# Shaping a minibinder against Sphingomonas peptidase inhibitor I78

The target is peptidase inhibitor I78 from Sphingomonas, or possibly one domain of it. Its site combines a helical patch of charged and aromatic side chains with loops, including an extended N-terminal stretch.

Target sequence: MKLILISAAMLTATGCTSMPPATPPTGPCRVDDAMRRRFIGTDFKLTMRDDIQYDSNARTARVLRPDDAATMDIQPDRLNILLDDGGKVNDLRCG

Starting minibinder, 94 residues: SITMRIYKNIKKKLRKFFDEHPFLKKEKKEVDKTLDEIEEEMKENPELQLIIAIAAVTQFILFIQEIAQKMPLPSIRRMLAELQEAHQRLLALQ

The predicted pose of the binder on its target:
Amino acid sequence: MKLILISAAMLTATGCTSMPPATPPTGPCRVDDAMRRRFIGTDFKLTMRDDIQYDSNARTARVLRPDDAATMDIQPDRLNILLDDGGKVNDLRCG
Amino acid sequence: SITMRIYKNIKKKLRKFFDEHPFLKKEKKEVDKTLDEIEEEMKENPELQLIIAIAAVTQFILFIQEIAQKMPLPSIRRMLAELQEAHQRLLALQ
Repeated sequence: MKLILISAAMLTATGCTSMPPATPPTGPCRVDDAMRRRFIGTDFKLTMRDDIQYDSNARTARVLRPDDAATMDIQPDRLNILLDDGGKVNDLRCG
Repeated sequence: SITMRIYKNIKKKLRKFFDEHPFLKKEKKEVDKTLDEIEEEMKENPELQLIIAIAAVTQFILFIQEIAQKMPLPSIRRMLAELQEAHQRLLALQ
């Protein structure tokens, strides 16, 4: 029943379904509260690195585990994805 | 059937996609029940399987497209591309 109504509407709505091509993030990196709410506390998956990087507008991203030595340099276009001991996203920081 | 195989594959991919995006919990809830209901309708109406599958995948495209427009994350774009590919495969069976 729902599919019948949807099918009729879809015959008239078969236009463009394209997304604009993704452009690489240009910087500077930014992290806002909405972004923190989306990702902090979740299990980190490799696909999330790209998602979080794009969401932050960062040109590069690195994943940091608790035992990793982070460089002391500050890169304003770099996203840092900090994991906890359980592999969950603990924090997100630019630099 | 080939149609059912394509549909079951995209259903699995959609579930995995929502599992990997906990912040889409509301959207997952709307889709999860529908995925199984569509499969049951296809089983109950073998003569309409292809039409049902095309309509369902078209709706999922529009649903994910709306999410991608608000939040154009790479993983959301990849899910949309998978749906579009499944749609094209189903159209080729007509």

All structures and outcomes here come from computation, and none has been measured. Each step makes substitutions in the working design, the best binder so far, and is judged against it.

## Step 1: Positions 73 and 74

Changing leucine 73 to alanine and proline 74 to isoleucine is predicted to be harmful. The loop leucine lies against target Asp51 and Asp55, while the proline, opening helix 4, meets target Asp50, Asp51 and Tyr54. The variant cannot be placed reliably, perhaps because both shapes change.

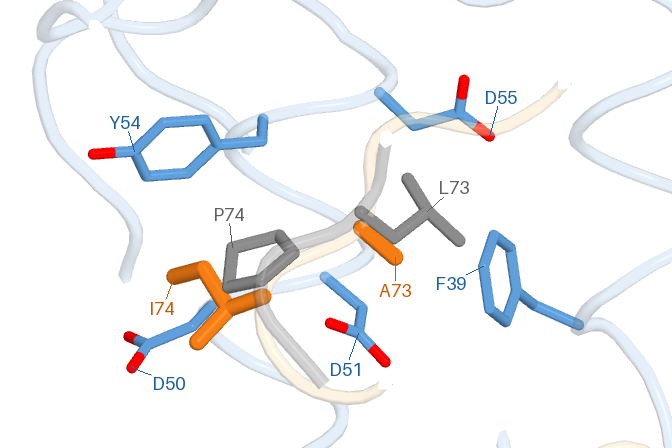
Leucine 73 to alanine and proline 74 to isoleucine, overlaid on the earlier pose near target Asp51 and Tyr54, with old side chains gray, new ones orange and target residues blue. Dashes in these pictures mark polar contacts in a single prediction; a bond that most other predictions lack is treated as absent in the text.

## Step 2: Positions 58, 61 and 62

In helix 3, threonine 58 to isoleucine, isoleucine 61 to tyrosine and leucine 62 to glutamine leave predicted affinity about unchanged. The binder shifts, and its new tyrosine meets target Cys16 and hydrogen-bonds to the target Thr17 backbone. These extra contacts bring no evident benefit, and the substitutions are dropped.

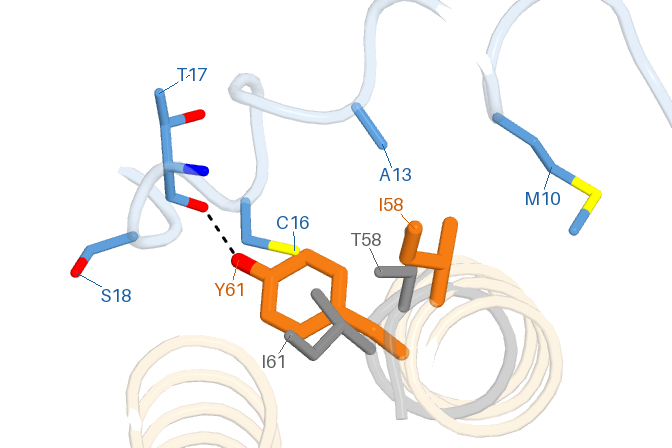
Threonine 58 to isoleucine and isoleucine 61 to tyrosine, near target Ala13, Cys16 and Thr17.

## Step 3: Positions 23, 59 and 62

With phenylalanine 23 to serine, glutamine 59 to leucine and leucine 62 to phenylalanine, predicted affinity decreases. No dependable complex emerges. Serine is probably too small to replace the loop's ring against target Arg38 and Phe39, though the glutamine's contact with target Ile6 may also matter.

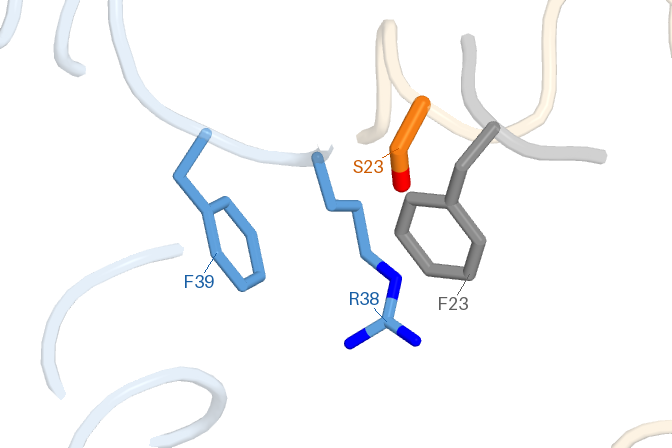
Phenylalanine 23 to serine, beside target Arg38 and Phe39.

## Step 4: Positions 23, 52 and 59

Phenylalanine 23 to arginine, isoleucine 52 to methionine and glutamine 59 to asparagine are predicted to weaken binding. The geometry is uncertain, but arginine would bring positive charge near target Arg38, and the shorter asparagine might not reach target Ile6.

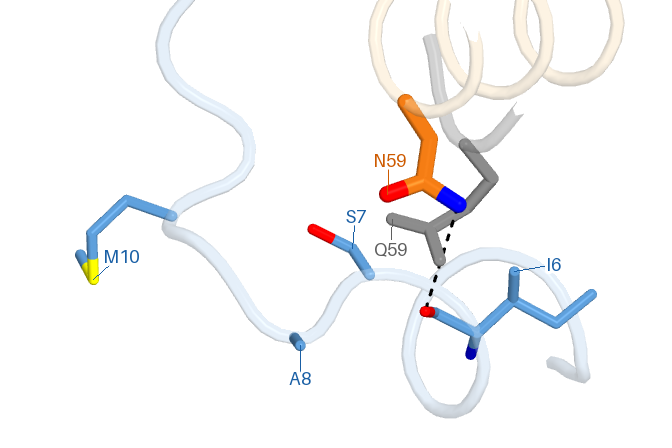
Glutamine 59 to asparagine, near target Ile6 and Met10.

## Step 5: Positions 59, 69 and 73

With glutamine 59 to methionine, glutamine 69 to isoleucine and leucine 73 to phenylalanine, the design is predicted to bind far more tightly. The phenylalanine keeps leucine's contacts with target Asp51 and Asp55 and also reaches target Arg38 and Phe39. A flat ring suits both an arginine's guanidinium group and another aromatic. Binder Glu20 also gains a backbone hydrogen bond to target Thr47.

Neither new helix 3 residue holds a steady contact, so the ring is the likeliest contributor, although it is not tested alone. All three substitutions enter the working design.

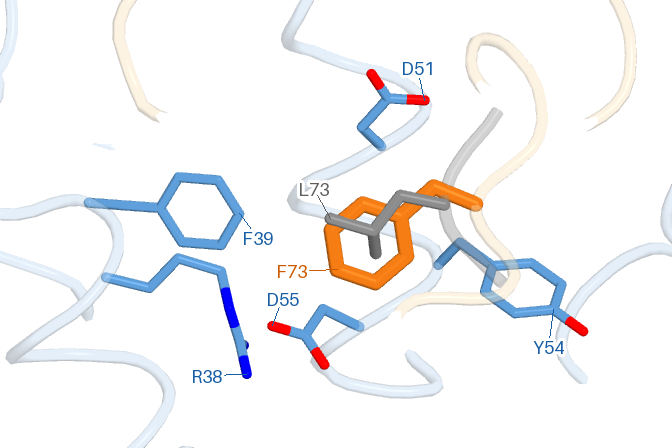
Leucine 73 to phenylalanine, among target Arg38, Phe39, Asp51 and Asp55.

## Step 6: Positions 73 and 74

Phenylalanine 73 to tryptophan with proline 74 to phenylalanine is predicted to be very harmful. The proline normally nestles against target Ala22, Asp51 and Tyr54. Two larger neighbours may crowd this patch, though the variant has no trustworthy pose to inspect.

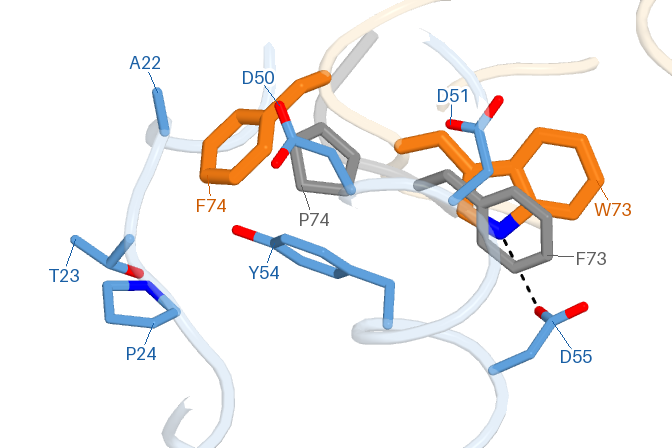
Phenylalanine 73 to tryptophan and proline 74 to phenylalanine, near target Asp51 and Tyr54.

## Step 7: Positions 22 and 73

After proline 22 to tyrosine and phenylalanine 73 to aspartate, predicted affinity falls sharply. The binder's placement becomes uncertain. Aspartate would face target Asp51 and Asp55, inviting repulsion, and the other loop gives up a rigid proline fitted against target Asp43, Lys45 and Met48.

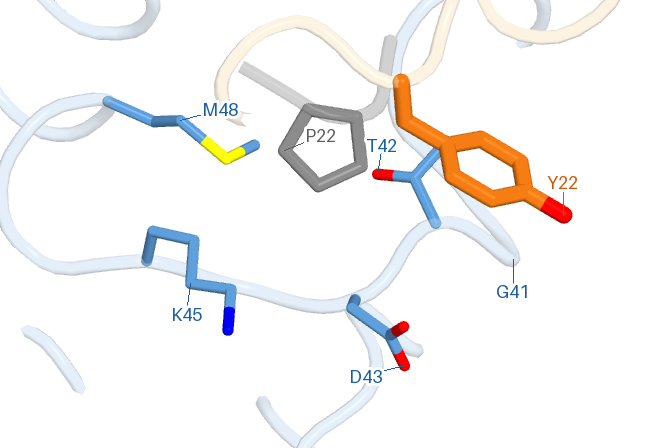
Proline 22 to tyrosine, overlaid on the earlier pose near target Asp43, Lys45 and Met48.

## Step 8: Positions 23 and 59

Phenylalanine 23 to tyrosine and methionine 59 to glutamine are predicted to be helpful. Tyrosine retains the ring's contacts with target Arg38, Phe39 and Met48 and adds a hydrogen bond to target Asp51, whose carboxylate is a natural partner for a hydroxyl. The restored glutamine again touches target Ile6. Either could account for the gain, and both are carried forward.

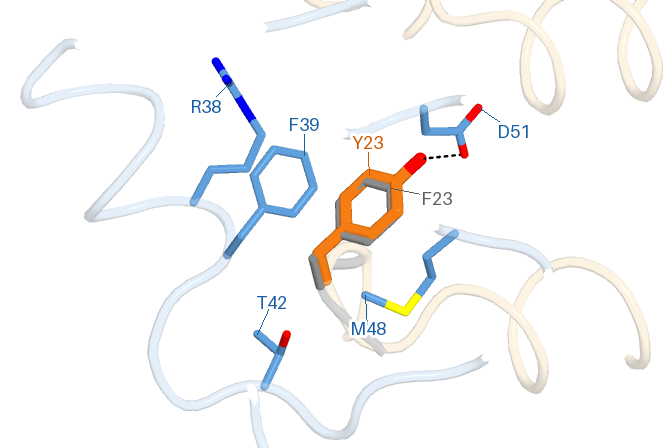
Phenylalanine 23 to tyrosine, among target Arg38, Phe39, Met48 and Asp51.

## Step 9: Positions 20, 23 and 72

Glutamate 20 to histidine, tyrosine 23 to leucine and proline 72 to tryptophan greatly decrease predicted affinity. No convincing pose remains. Leucine offers neither a ring for target Phe39 nor a hydroxyl for target Asp51, though the other substitutions may share responsibility.

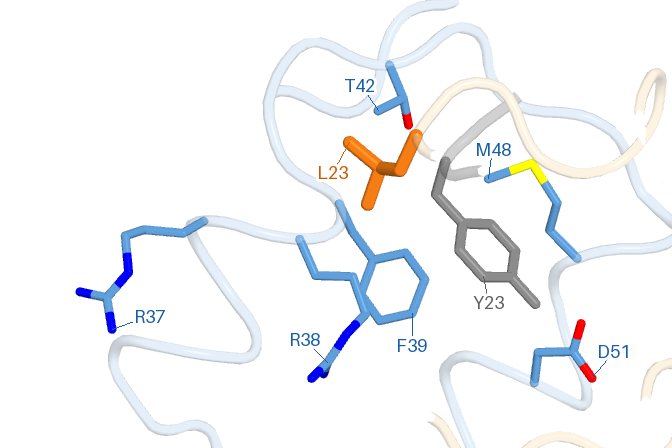
Tyrosine 23 to leucine, overlaid on the earlier pose near target Phe39 and Asp51.

## Step 10: Positions 20 and 71

With glutamate 20 to phenylalanine and methionine 71 to tyrosine, the design is predicted to bind much more weakly. The phenylalanine rests on target Lys45, and the backbone hydrogen bond to target Thr47 disappears. Binder His21 and Tyr23 both leave target Met48, suggesting an unseated loop. The new tyrosine simply keeps methionine's partner, target Arg38.

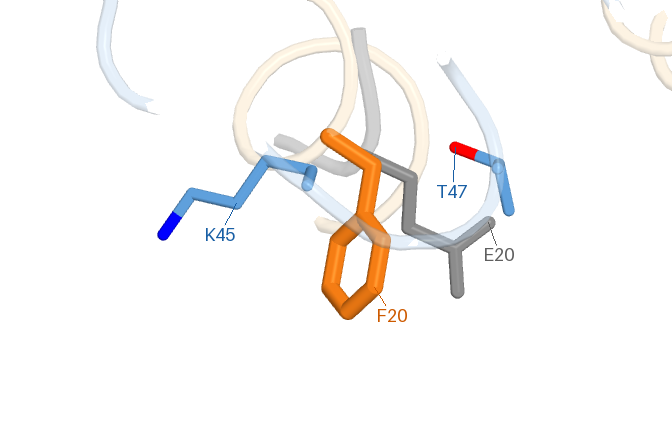
Glutamate 20 to phenylalanine, near target Lys45 and Thr47.

## Step 11: Positions 20, 55 and 71

Glutamate 20 to threonine, alanine 55 to glutamine and methionine 71 to tryptophan lower predicted affinity. Threonine preserves the contacts with target Thr47, and glutamine only grazes target Leu3. Tryptophan lies against target Arg38 while binder Tyr23 loses that contact, so the rings may compete for space.

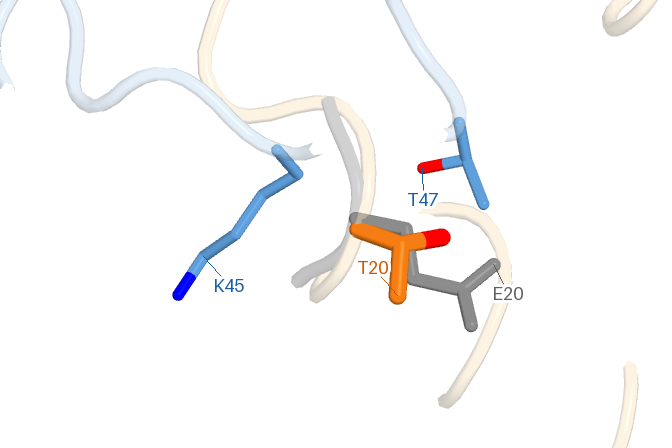
Glutamate 20 to threonine, near target Lys45 and Thr47.

## Step 12: Positions 23 and 80

Tyrosine 23 to glutamine and leucine 80 to serine are predicted to be strongly harmful. The complex is poorly defined. Both substitutions remove packing surface: the ring at the target's helical patch, and the helix 4 leucine on target Met19.

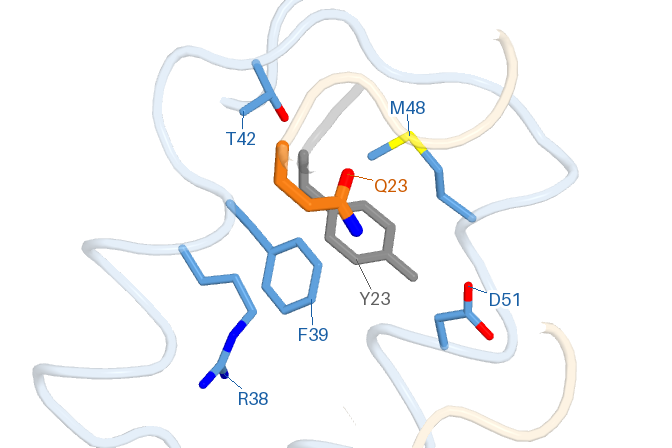
Tyrosine 23 to glutamine, overlaid on the earlier pose near target Phe39 and Asp51.

## Step 13: Positions 37 and 71

Glutamate 37 to phenylalanine and methionine 71 to tyrosine bring a large drop in predicted affinity. The phenylalanine merely brushes target Lys2, and the new tyrosine stays on target Arg38. However, the binder shifts: its His21 leaves target Thr47 and Met48, and its Tyr23 loses the hydrogen bond to target Asp51. Bulk at binder position 71 may again be disturbing that loop.

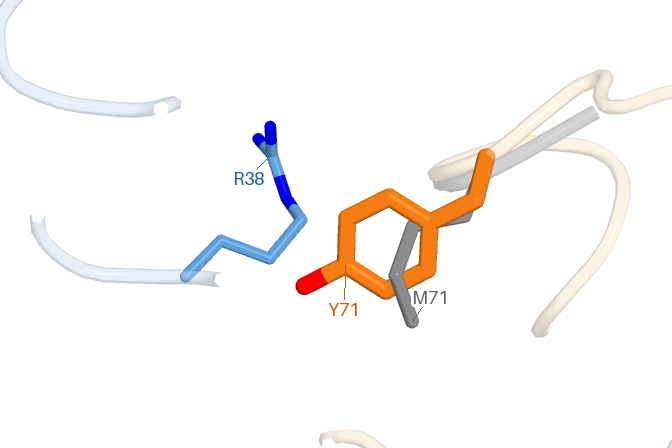
Methionine 71 to tyrosine, beside target Arg38.

## Step 14: Positions 21, 62 and 73

Histidine 21 to asparagine, leucine 62 to alanine and phenylalanine 73 to leucine are predicted to weaken binding. Each shortens a side chain's reach. Asparagine loses histidine's hydrogen bond to target Asp51, alanine no longer meets target Met10, and the new leucine misses target Arg38, Phe39 and Tyr54.

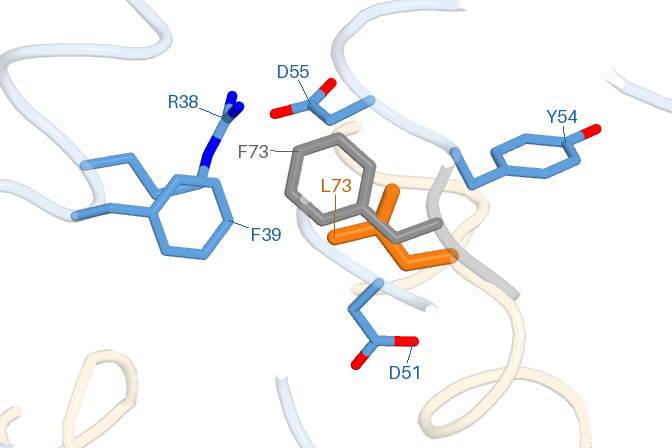
Phenylalanine 73 to leucine, among target Arg38, Phe39 and Tyr54.

## Step 15: Positions 20, 22 and 73

With glutamate 20 to arginine, proline 22 to glutamate and phenylalanine 73 to histidine, predicted affinity decreases steeply. Without a reliable pose, the reasons are tentative: glutamate could repel target Asp43, and histidine's smaller, polar ring may cover the helical patch poorly.

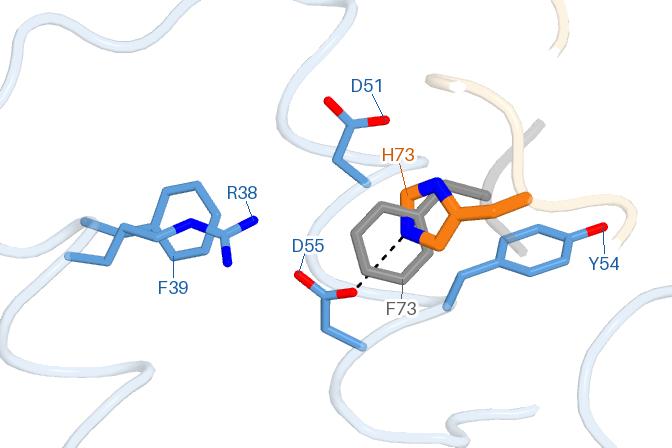
Phenylalanine 73 to histidine, among target Arg38, Phe39 and Asp51.

## Step 16: Positions 41 and 73

Glutamate 41 to leucine and phenylalanine 73 to alanine are predicted to be very harmful. The glutamate only skims the target, so the missing ring is the likelier cause. Of the ring's partners, alanine keeps just target Asp51, and the binder changes position.

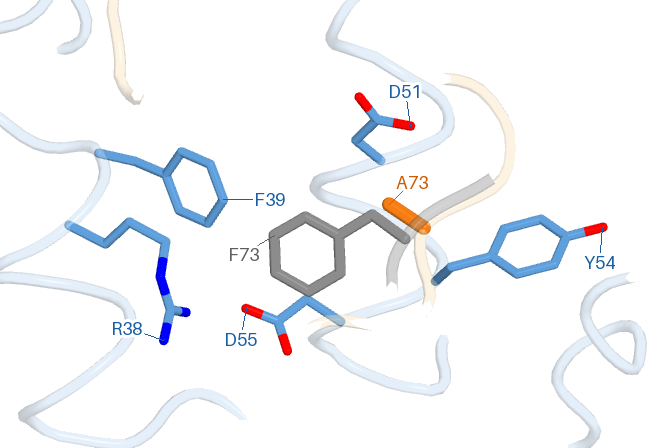
Phenylalanine 73 to alanine, among target Phe39, Asp51 and Tyr54.

## Step 17: Positions 20 and 73

Given glutamate 20 to asparagine and phenylalanine 73 to tryptophan, the design is predicted to bind far more weakly. Tryptophan keeps all of phenylalanine's partners, so its own contacts do not explain the drop. Asparagine retains only the backbone hydrogen bond to target Thr47, binder His21 leaves target Thr47 and Met48, and binder Pro74 leaves target Asp51. Either substitution could be loosening the surrounding fit.

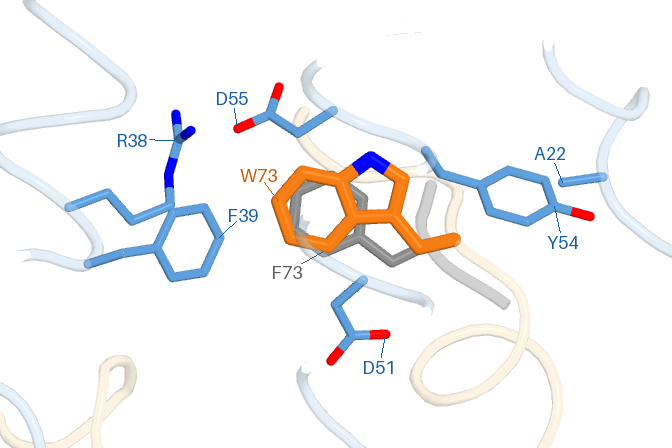
Phenylalanine 73 to tryptophan, among target Arg38, Phe39, Asp51 and Tyr54.

## Step 18: Positions 62, 72 and 77

Leucine 62 to phenylalanine, proline 72 to tyrosine and arginine 77 to valine sharply reduce predicted affinity. Valine cannot make arginine's hydrogen bonds to target Tyr54 and the target Pro20 backbone. In a shifted pose, the new tyrosine takes over the latter bond, apparently without compensating. The phenylalanine also loses leucine's contact with target Met10.

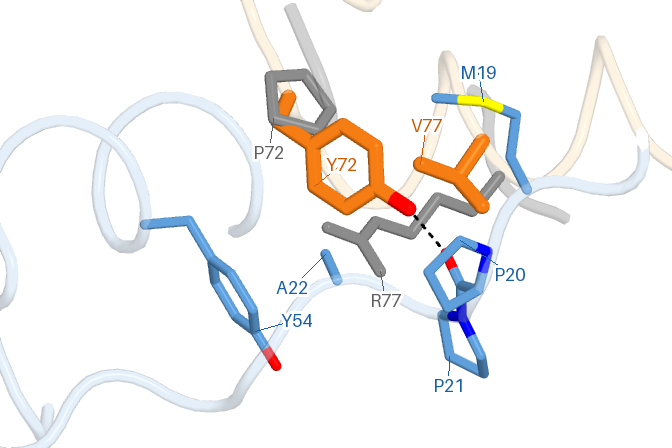
Arginine 77 to valine and proline 72 to tyrosine, near target Met19, Pro20 and Tyr54.

## What the predictions favor

The best design comes from step 8 and is predicted to bind far more tightly than the start, with a confidently modelled interface. It carries phenylalanine 23 to tyrosine, glutamine 69 to isoleucine and leucine 73 to phenylalanine, although the isoleucine has no evident interface role.

Final sequence: SITMRIYKNIKKKLRKFFDEHPYLKKEKKEVDKTLDEIEEEMKENPELQLIIAIAAVTQFILFIQEIAIKMPFPSIRRMLAELQEAHQRLLALQ

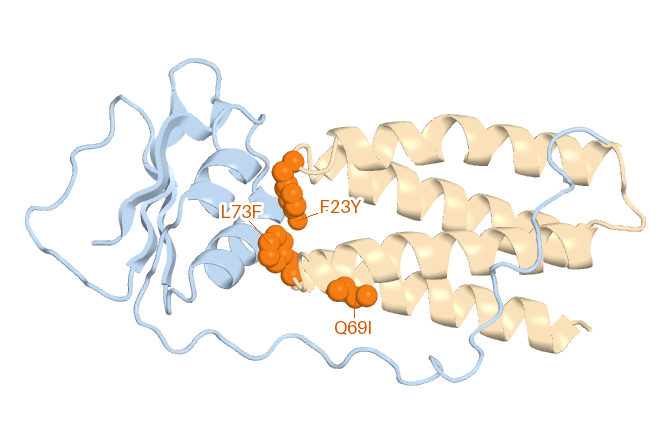
The final complex, with the target pale blue, the binder pale orange and side chains that differ from the start as orange spheres.

The predictions favor two binder rings against target Arg38 and Phe39: phenylalanine at 73, and tyrosine at 23, which also hydrogen-bonds to target Asp51. Binder His21 and Ser75 bond to that same aspartate. Around this core, they favor keeping the binder's compact Pro22 and Pro74, its Glu20 against target Thr47, its long Arg77 reaching target Pro20 and Tyr54, and its hydrophobic Leu80 on target Met19.

Because substitutions come in groups, these preferences are inferences. They argue against removing the ring at binder position 23, adding bulky aromatics at 71, or making 73 smaller, more polar or as large as tryptophan.